An arginine on a strand of tRNA 2-thiouridine synthesizing protein A stands out at this binding site, offering both a charged tip and a long, greasy stem. Around it lie valines and leucines, with glutamates and a polar N-terminal stretch at the margins.

Target sequence: MDETSVTEVDVRGLRCPLPALRTLKALRRAPAGGVLNVLADDPLARIDVPNAAREAGAELLAIRPEGAGLSFLIRSAGPNSDPRA

Starting nanobody: QVQLQESGGGLVQPGGSLRLSCAASGFTIDDYFMRWYRQAPGEEREFVAFIFSIVNLINYADSVKGRFTISRDNGKNTLYLQMNSLKPEDTAVYFCVASRTKSNRSWGQGTQVTVSS

Computed backbone of the complex, before any changes:
């Protein structure tokens, strides 16, 4: 249980298309306004994770260095479908 | 190198107030998940408060809501915990904790808070 209200999506060690797919999945399950911290070290993640955020209607808040990779802070959009799904 | 130094602890009567400080060096506190934890003798460490400034998130343990306030001063790179309406059950060593992720947390040495008559 994460007392911070930030969901960590750790996709380090994974390569295209997995970082984007995992990010999309997490964003579509997050409540409106929820924040993800996506950790990725695939060189393509610089393109793929922001694209996944755009596809989900989410807001990319920051991209930050994190070890050999990046941390992507993303705010989830409100529900785009059935809120119970 | 991440360094955290807590201060401001002490002995206070029930109902009193204290302000804890955590001076940070080697990083900018706004870039990190910043937390206060506490540990009473013989107990496990307990979450107290959280701040993540980039996305304006603040959260508190239920036991301290309304009595404690977490804040920071970016000019001094310092995290604060204002503790009001203190109770004997607040007696503990209070730790400042910094991390970028859920893992690899950096802990300060702690400052003792004792609430007693």
């Amino acid at each position: 249980m994460d007392e911070t209200s930030v969901t960590e999506v750790d996709v380090r060690g994974l390569r295209c298309p997995l970082p984007a797919l995992r990010t999309l999945k997490a964003l579509r399950r997050a409540p409106a306004g929820g924040v993800l911290n996506v950790l990725a070290d695939d060189p393509l993640a610089r393109i793929d994770v922001p694209n996944a955020a755009r596809e989900a209607g989410a807001e990319l808040l920051a991209i930050r260095p994190e070890g050999a990779g990046l941390s992507f802070l993303i705010r989830s959009a409100g529900p785009n479908s059935d809120p119970r799904a | 190198q991440v360094q955290l130094q807590e201060s401001g602890g002490g002995l206070v009567q029930p109902g009193g107030s204290l302000r804890l400080s955590c001076a940070a060096s080697g990083f900018t506190i706004d870039d990190y998940f910043m937390r206060w934890y506490r540990q009473a003798p013989g107990e496990e460490r307990e979450f107290v408060a959280f701040i993540f400034s980039i996305v304006n998130l603040i959260n508190y343990a239920d036991s301290v809501k309304g009595r404690f306030t977490i804040s920071r001063d970016n000019g001094k790179n310092t995290l604060y915990l204002q503790m009001n309406s203190l109770k004997p059950e607040d007696t503990a060593v209070y730790f400042c904790v910094a991390s970028r992720t859920k893992s690899n947390r950096s802990w300060g040495q702690g400052t003792q808070v004792t609430v007693s008559s």

Every structure and every change in binding described here is computed, not measured. Numbering runs sequentially along each chain rather than following an antibody scheme. Each candidate is built on and compared with the baseline, the best design so far.

## Candidate 1

What does V55L/L57F/K102D do in CDR2 and CDR3?

Prediction: It is expected to hurt, so the start remains the baseline. Leu55 keeps contact with target Leu61, and Phe57 packs where leucine only grazed. However, Asp102 puts a negative charge beside target Glu8, and binder Ile54 loses Arg64 and Leu73. These costs may outweigh the added packing.

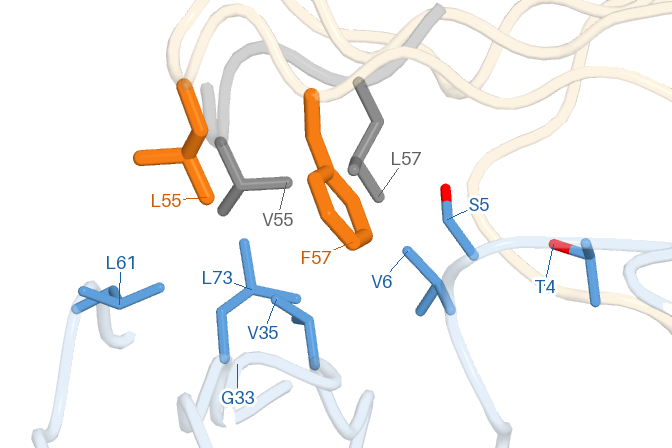
L57F and V55L near Ser5, Val6, Val35 and Leu61, with old side chains gray, new ones orange and target residues blue. Throughout, dashed lines are the polar contacts of just the one model drawn; only those that persist from model to model count as bonds in the text.

## Candidate 2

How does R35M/I54L fare in CDR1 and CDR2?

Prediction: The calculation favors it, and it becomes the baseline. Met35 gives up arginine's salt bridge to target Glu3 and merely brushes Thr4. Leu54 lies against target Arg64 and Leu73, as isoleucine did. Its different branching may fit better, but the contacts do not explain the gain.

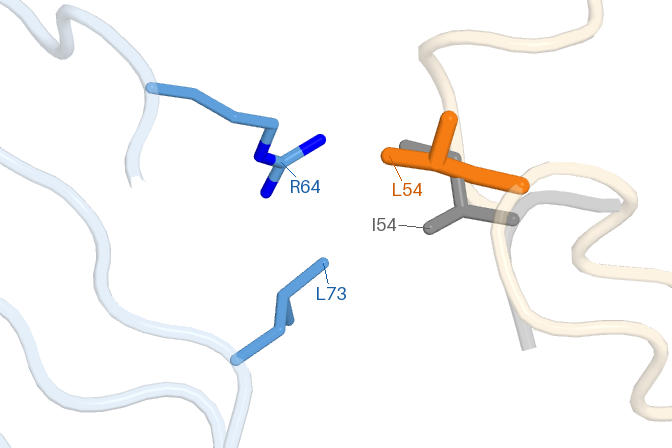
I54L beside target Arg64 and Leu73.

## Candidate 3

What follows from N59K/K102V in CDR2 and CDR3?

Prediction: The pair is strongly disfavored. Lys59 rests on target Glu3, which asparagine hardly reached. Val102 preserves the backbone hydrogen bond and packing with target Glu8 but removes a positive charge near that acid. Binder Thr101 also trades Leu39 for Glu8, possibly a costly loss of hydrophobic contact.

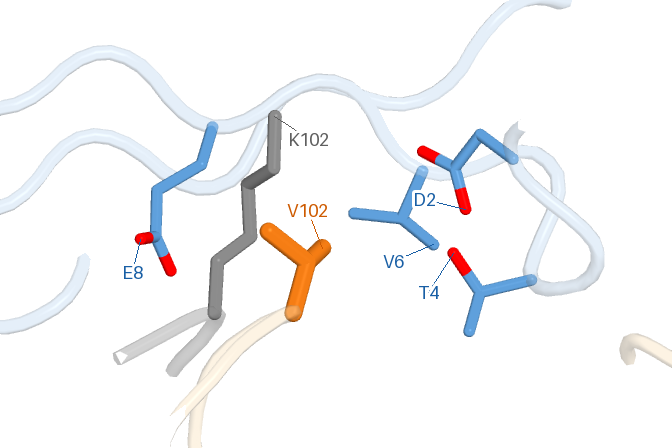
K102V near target Val6 and Glu8.

## Candidate 4

Does D31Y/F33I/L54N, in CDR1 and CDR2, help or hurt?

Prediction: It is expected to hurt greatly, and no reliable pose emerges. In the baseline, Asp31 has a backbone hydrogen bond to target Arg64, Phe33 covers Val6, and Leu54 meets Arg64 and Leu73. Polar asparagine may suit that last surface poorly, though no edit is isolated.

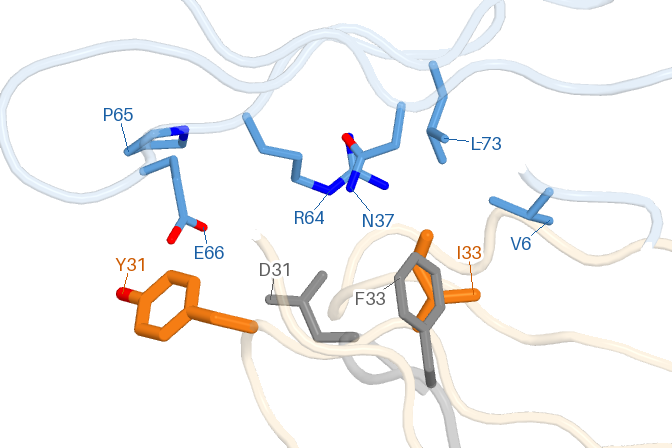
F33I and D31Y with target Val6 and Arg64.

## Candidate 5

What happens with M35R/L54I/S103R, two reversions plus a CDR3 edit?

Prediction: The calculation disfavors it. Arg35 only skims target Thr4, without recovering its salt bridge, and Ile54 keeps leucine's partners. Binder Leu57 loses its baseline packing against Val35. Position 103 has no lasting contact before or after, which suggests that the reversions are responsible.

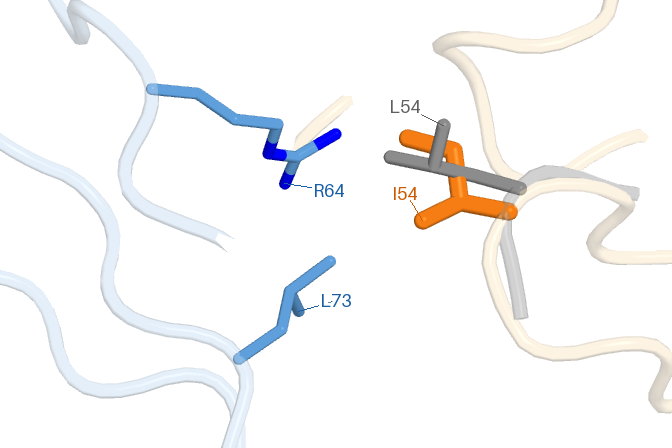
L54I next to target Arg64 and Leu73.

## Candidate 6

How does D31F/R105Y, adding rings to CDR1 and CDR3, compare?

Prediction: It is heavily disfavored, and its placement is uncertain. Baseline Asp31 bonds through its backbone to target Arg64, while Arg105 has no stable partner. Losing an acid near the target's arginine might matter, but there are no dependable new contacts to judge by.

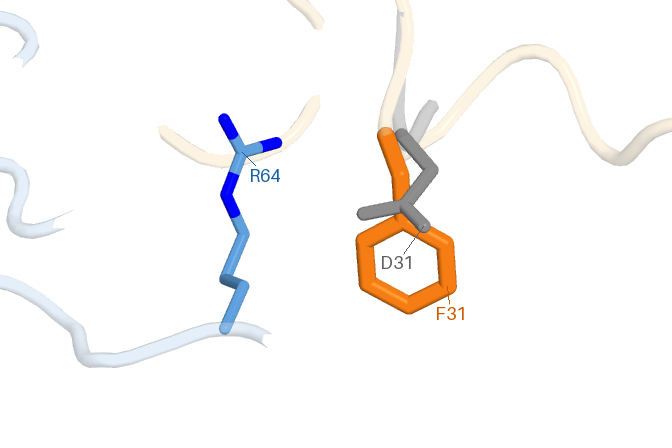
D31F near target Arg64, laid onto the baseline pose.

## Candidate 7

What is the effect of D31Q/R100I/R105N in CDR1 and CDR3?

Prediction: These edits are expected to hurt badly, leaving no trustworthy pose. Baseline Arg100 forms a salt bridge with target Glu66 and hydrogen bonds to the Pro65 backbone. Isoleucine's side chain can do neither, a plausible cost alongside the loss of binder Asp31.

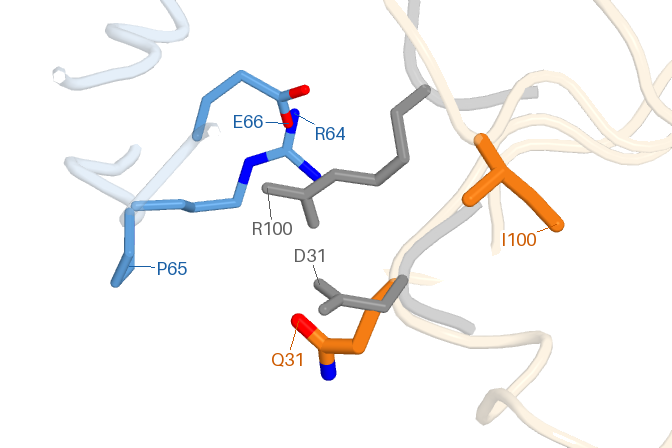
R100I and D31Q on the baseline pose, with target Arg64, Pro65 and Glu66.

## Candidate 8

Does moving a ring within CDR2 by F52G/V55F help or hurt?

Prediction: The calculation strongly disfavors it and finds no convincing arrangement. Glycine removes the ring that covered target Leu73 and may loosen the loop. Phenylalanine may also be too bulky where valine met target Leu61.

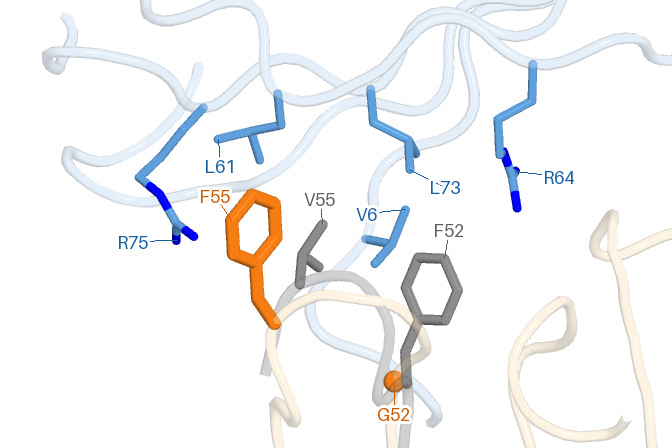
V55F and F52G on the baseline pose, near target Leu61 and Leu73.

## Candidate 9

How does F33R/F50G/L57F perform in CDR1 and CDR2?

Prediction: It is expected to hurt considerably. Arg33 stays against target Val6 and adds a hydrogen bond to Thr4, but Gly50 loses phenylalanine's packing there. Position 57 switches from target Val35 to Ser5. The new polar bond probably cannot repay the lost nonpolar contact.

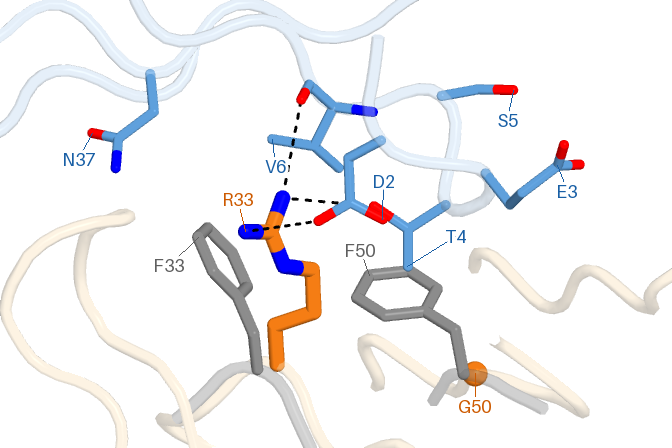
F33R and F50G around target Thr4 and Val6.

## Candidate 10

What does F50T/L54Y do within CDR2?

Prediction: This candidate is strongly disfavored. The smaller Thr50 still meets target Thr4, and Tyr54 adds Ala62 to leucine's partners. Binder Asn59 gains a hydrogen bond to Ser5, while Leu57 leaves Val35. These contacts hardly account for so large a drop.

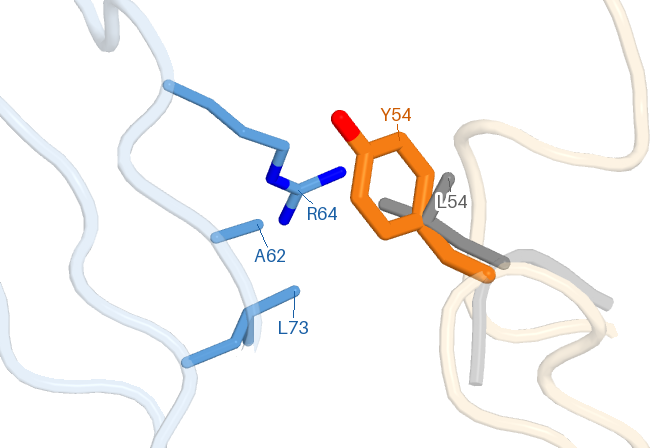
L54Y with target Ala62, Arg64 and Leu73.

## Candidate 11

Where does F52I/L57Q/R105G, in CDR2 and CDR3, stand?

Prediction: It is sharply disfavored, with no dependable pose. Isoleucine replaces the ring against target Leu73, and polar glutamine replaces the leucine against Val35. Both may erode hydrophobic packing, although binder Gly105 could also unsettle CDR3.

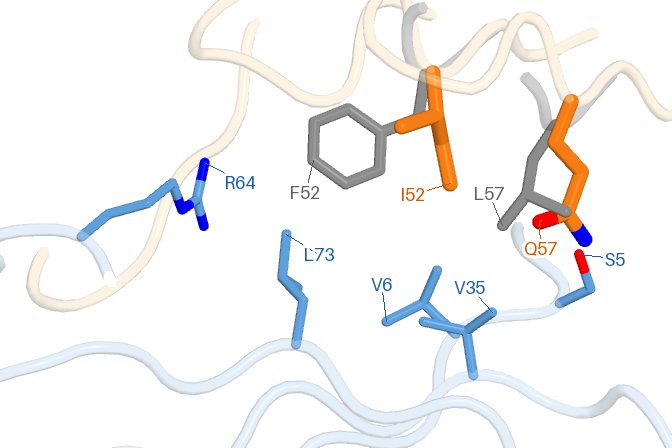
L57Q and F52I on the baseline pose, near target Val35 and Leu73.

## Candidate 12

What comes of F33Y/N59H/T101L, one edit in each CDR?

Prediction: The set is expected to hurt severely, and the binder cannot be placed reliably. Baseline Phe33 and Thr101 sit against target Val6 and Leu39, while Asn59 grazes Glu3. All three replacements are larger, so crowding is one possible cause.

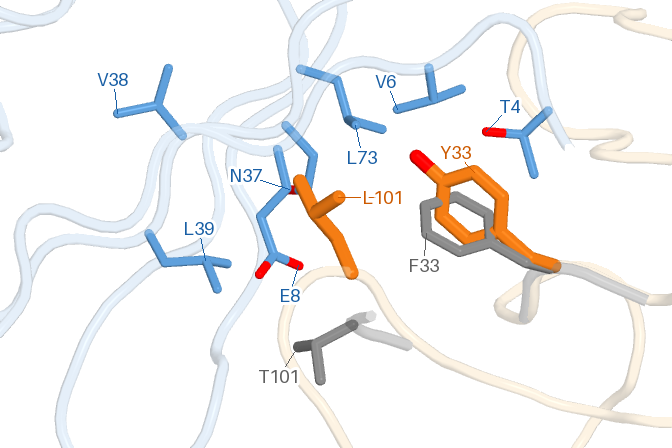
T101L and F33Y on the baseline pose, near target Val6 and Leu39.

## Candidate 13

Does F50M/F52Y/L57M, all in CDR2, help or hurt?

Prediction: It is expected to hurt. Both methionines retain the old partners and add target Val6. Tyr52 stays on target Leu73 and gains a hydrogen bond to Arg64, and binder Lys102 forms a salt bridge with Asp2. These gains leave the decline unexplained.

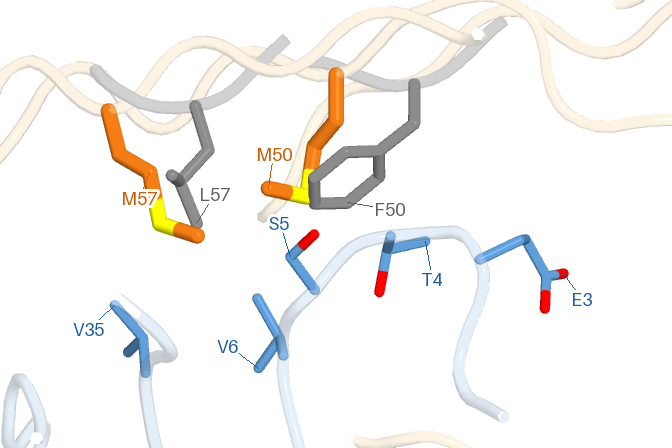
L57M and F50M near target Thr4, Val6 and Val35.

## Candidate 14

How does F33M/M35F/N59Q fare in CDR1 and CDR2?

Prediction: It is expected to help, and all three edits enter the baseline. Met33 keeps the contact with target Val6, and Phe35, like methionine, only brushes Thr4. Where asparagine grazed target Glu3, Gln59 lies against Thr4 and Ser5 and hydrogen bonds to Ser5's backbone and side chain. Binder Phe50, Val55 and Arg100 also gain packing against Val6, Leu73 and Arg64, respectively. Glutamine's longer reach is a plausible explanation, but it is not tested alone.

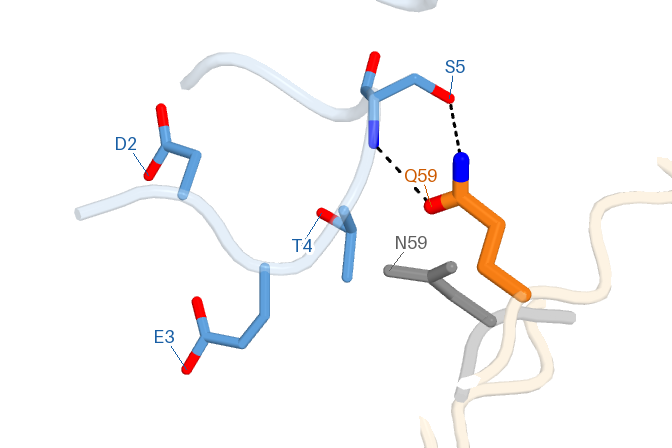
N59Q beside target Glu3, Thr4 and Ser5.

## Candidate 15

What happens with D31L/Q59D/R100P across the three CDRs?

Prediction: The calculation strongly disfavors it. Leu31 keeps the backbone bond to target Arg64, but Asp59 loses the Ser5 bonds and Pro100 gives up Pro65 and the Glu66 salt bridge. The pose shifts, and binder Phe50 leaves Thr4 and Val6. Losing polar anchors in two loops likely contributes.

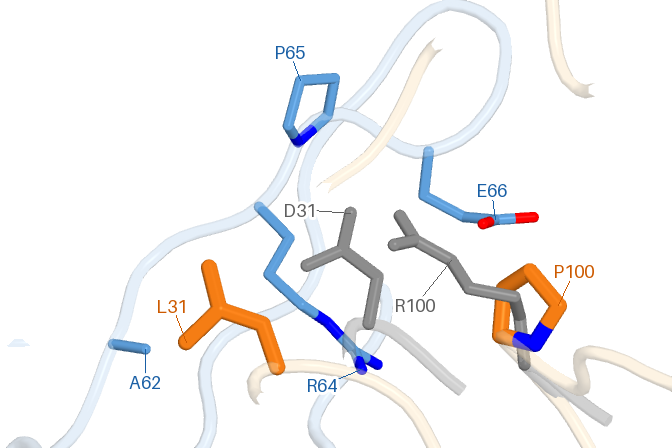
R100P and D31L with target Arg64, Pro65 and Glu66.

## Candidate 16

What is the effect of L54T/L57F in CDR2?

Prediction: The pair is expected to hurt greatly, so the baseline stands. Thr54 keeps target Leu73 but loses Arg64, while Phe57 adds Ser5 and Val6 to its Val35 contact. Binder Val55 and Arg100 lose packing against Val35 and Arg64, respectively. Threonine may be too short to cover the arginine's stem, and the ring may displace a neighbor.

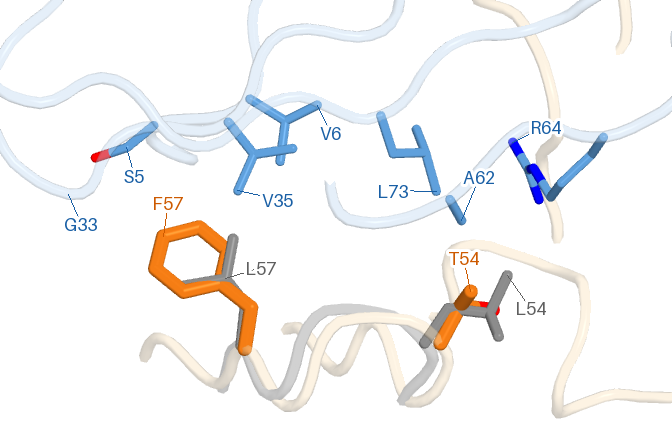
L57F and L54T near target Val35, Arg64 and Leu73.

## What the target wants

Candidate 14 is the best overall, differing from the start by F33M/R35F/I54L/N59Q. The calculation strongly favors it over the start, with moderate confidence in its interface.

Final sequence: QVQLQESGGGLVQPGGSLRLSCAASGFTIDDYMMFWYRQAPGEEREFVAFIFSLVNLIQYADSVKGRFTISRDNGKNTLYLQMNSLKPEDTAVYFCVASRTKSNRSWGQGTQVTVSS

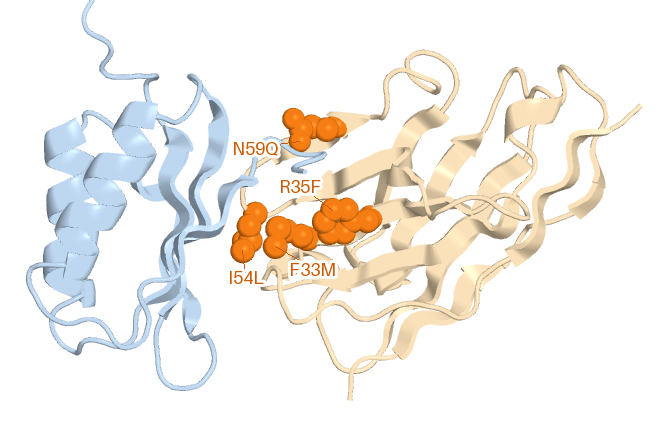
The final complex, with the target pale blue, the binder pale orange and side chains that differ from the start as orange spheres.

The predictions favor a hydrophobic CDR2 over the target's strands: Phe52 on Leu73, Leu54 on Leu73 and Arg64, Val55 on Val35, Leu61 and Leu73, and Leu57 on Val35. Binder Phe50 and Met33 cover Val6.

They also favor polar anchors around this patch. Binder Gln59 bonds to Ser5, and Arg100 pairs with Glu66 despite the like charge of nearby Arg64. Binder Asp31 and Lys102 make backbone bonds to the oppositely charged Arg64 and Glu8. A salt bridge from position 35 appears dispensable.

Because edits come in groups, warnings about single positions are tentative. The predictions disfavor candidates that replace binder Asp31, Arg100 or Lys102, remove the rings at 50 or 52, put a polar residue at 54, or place phenylalanine at 57. They favor keeping the hydrophobic patch and its anchors intact over simply adding contacts.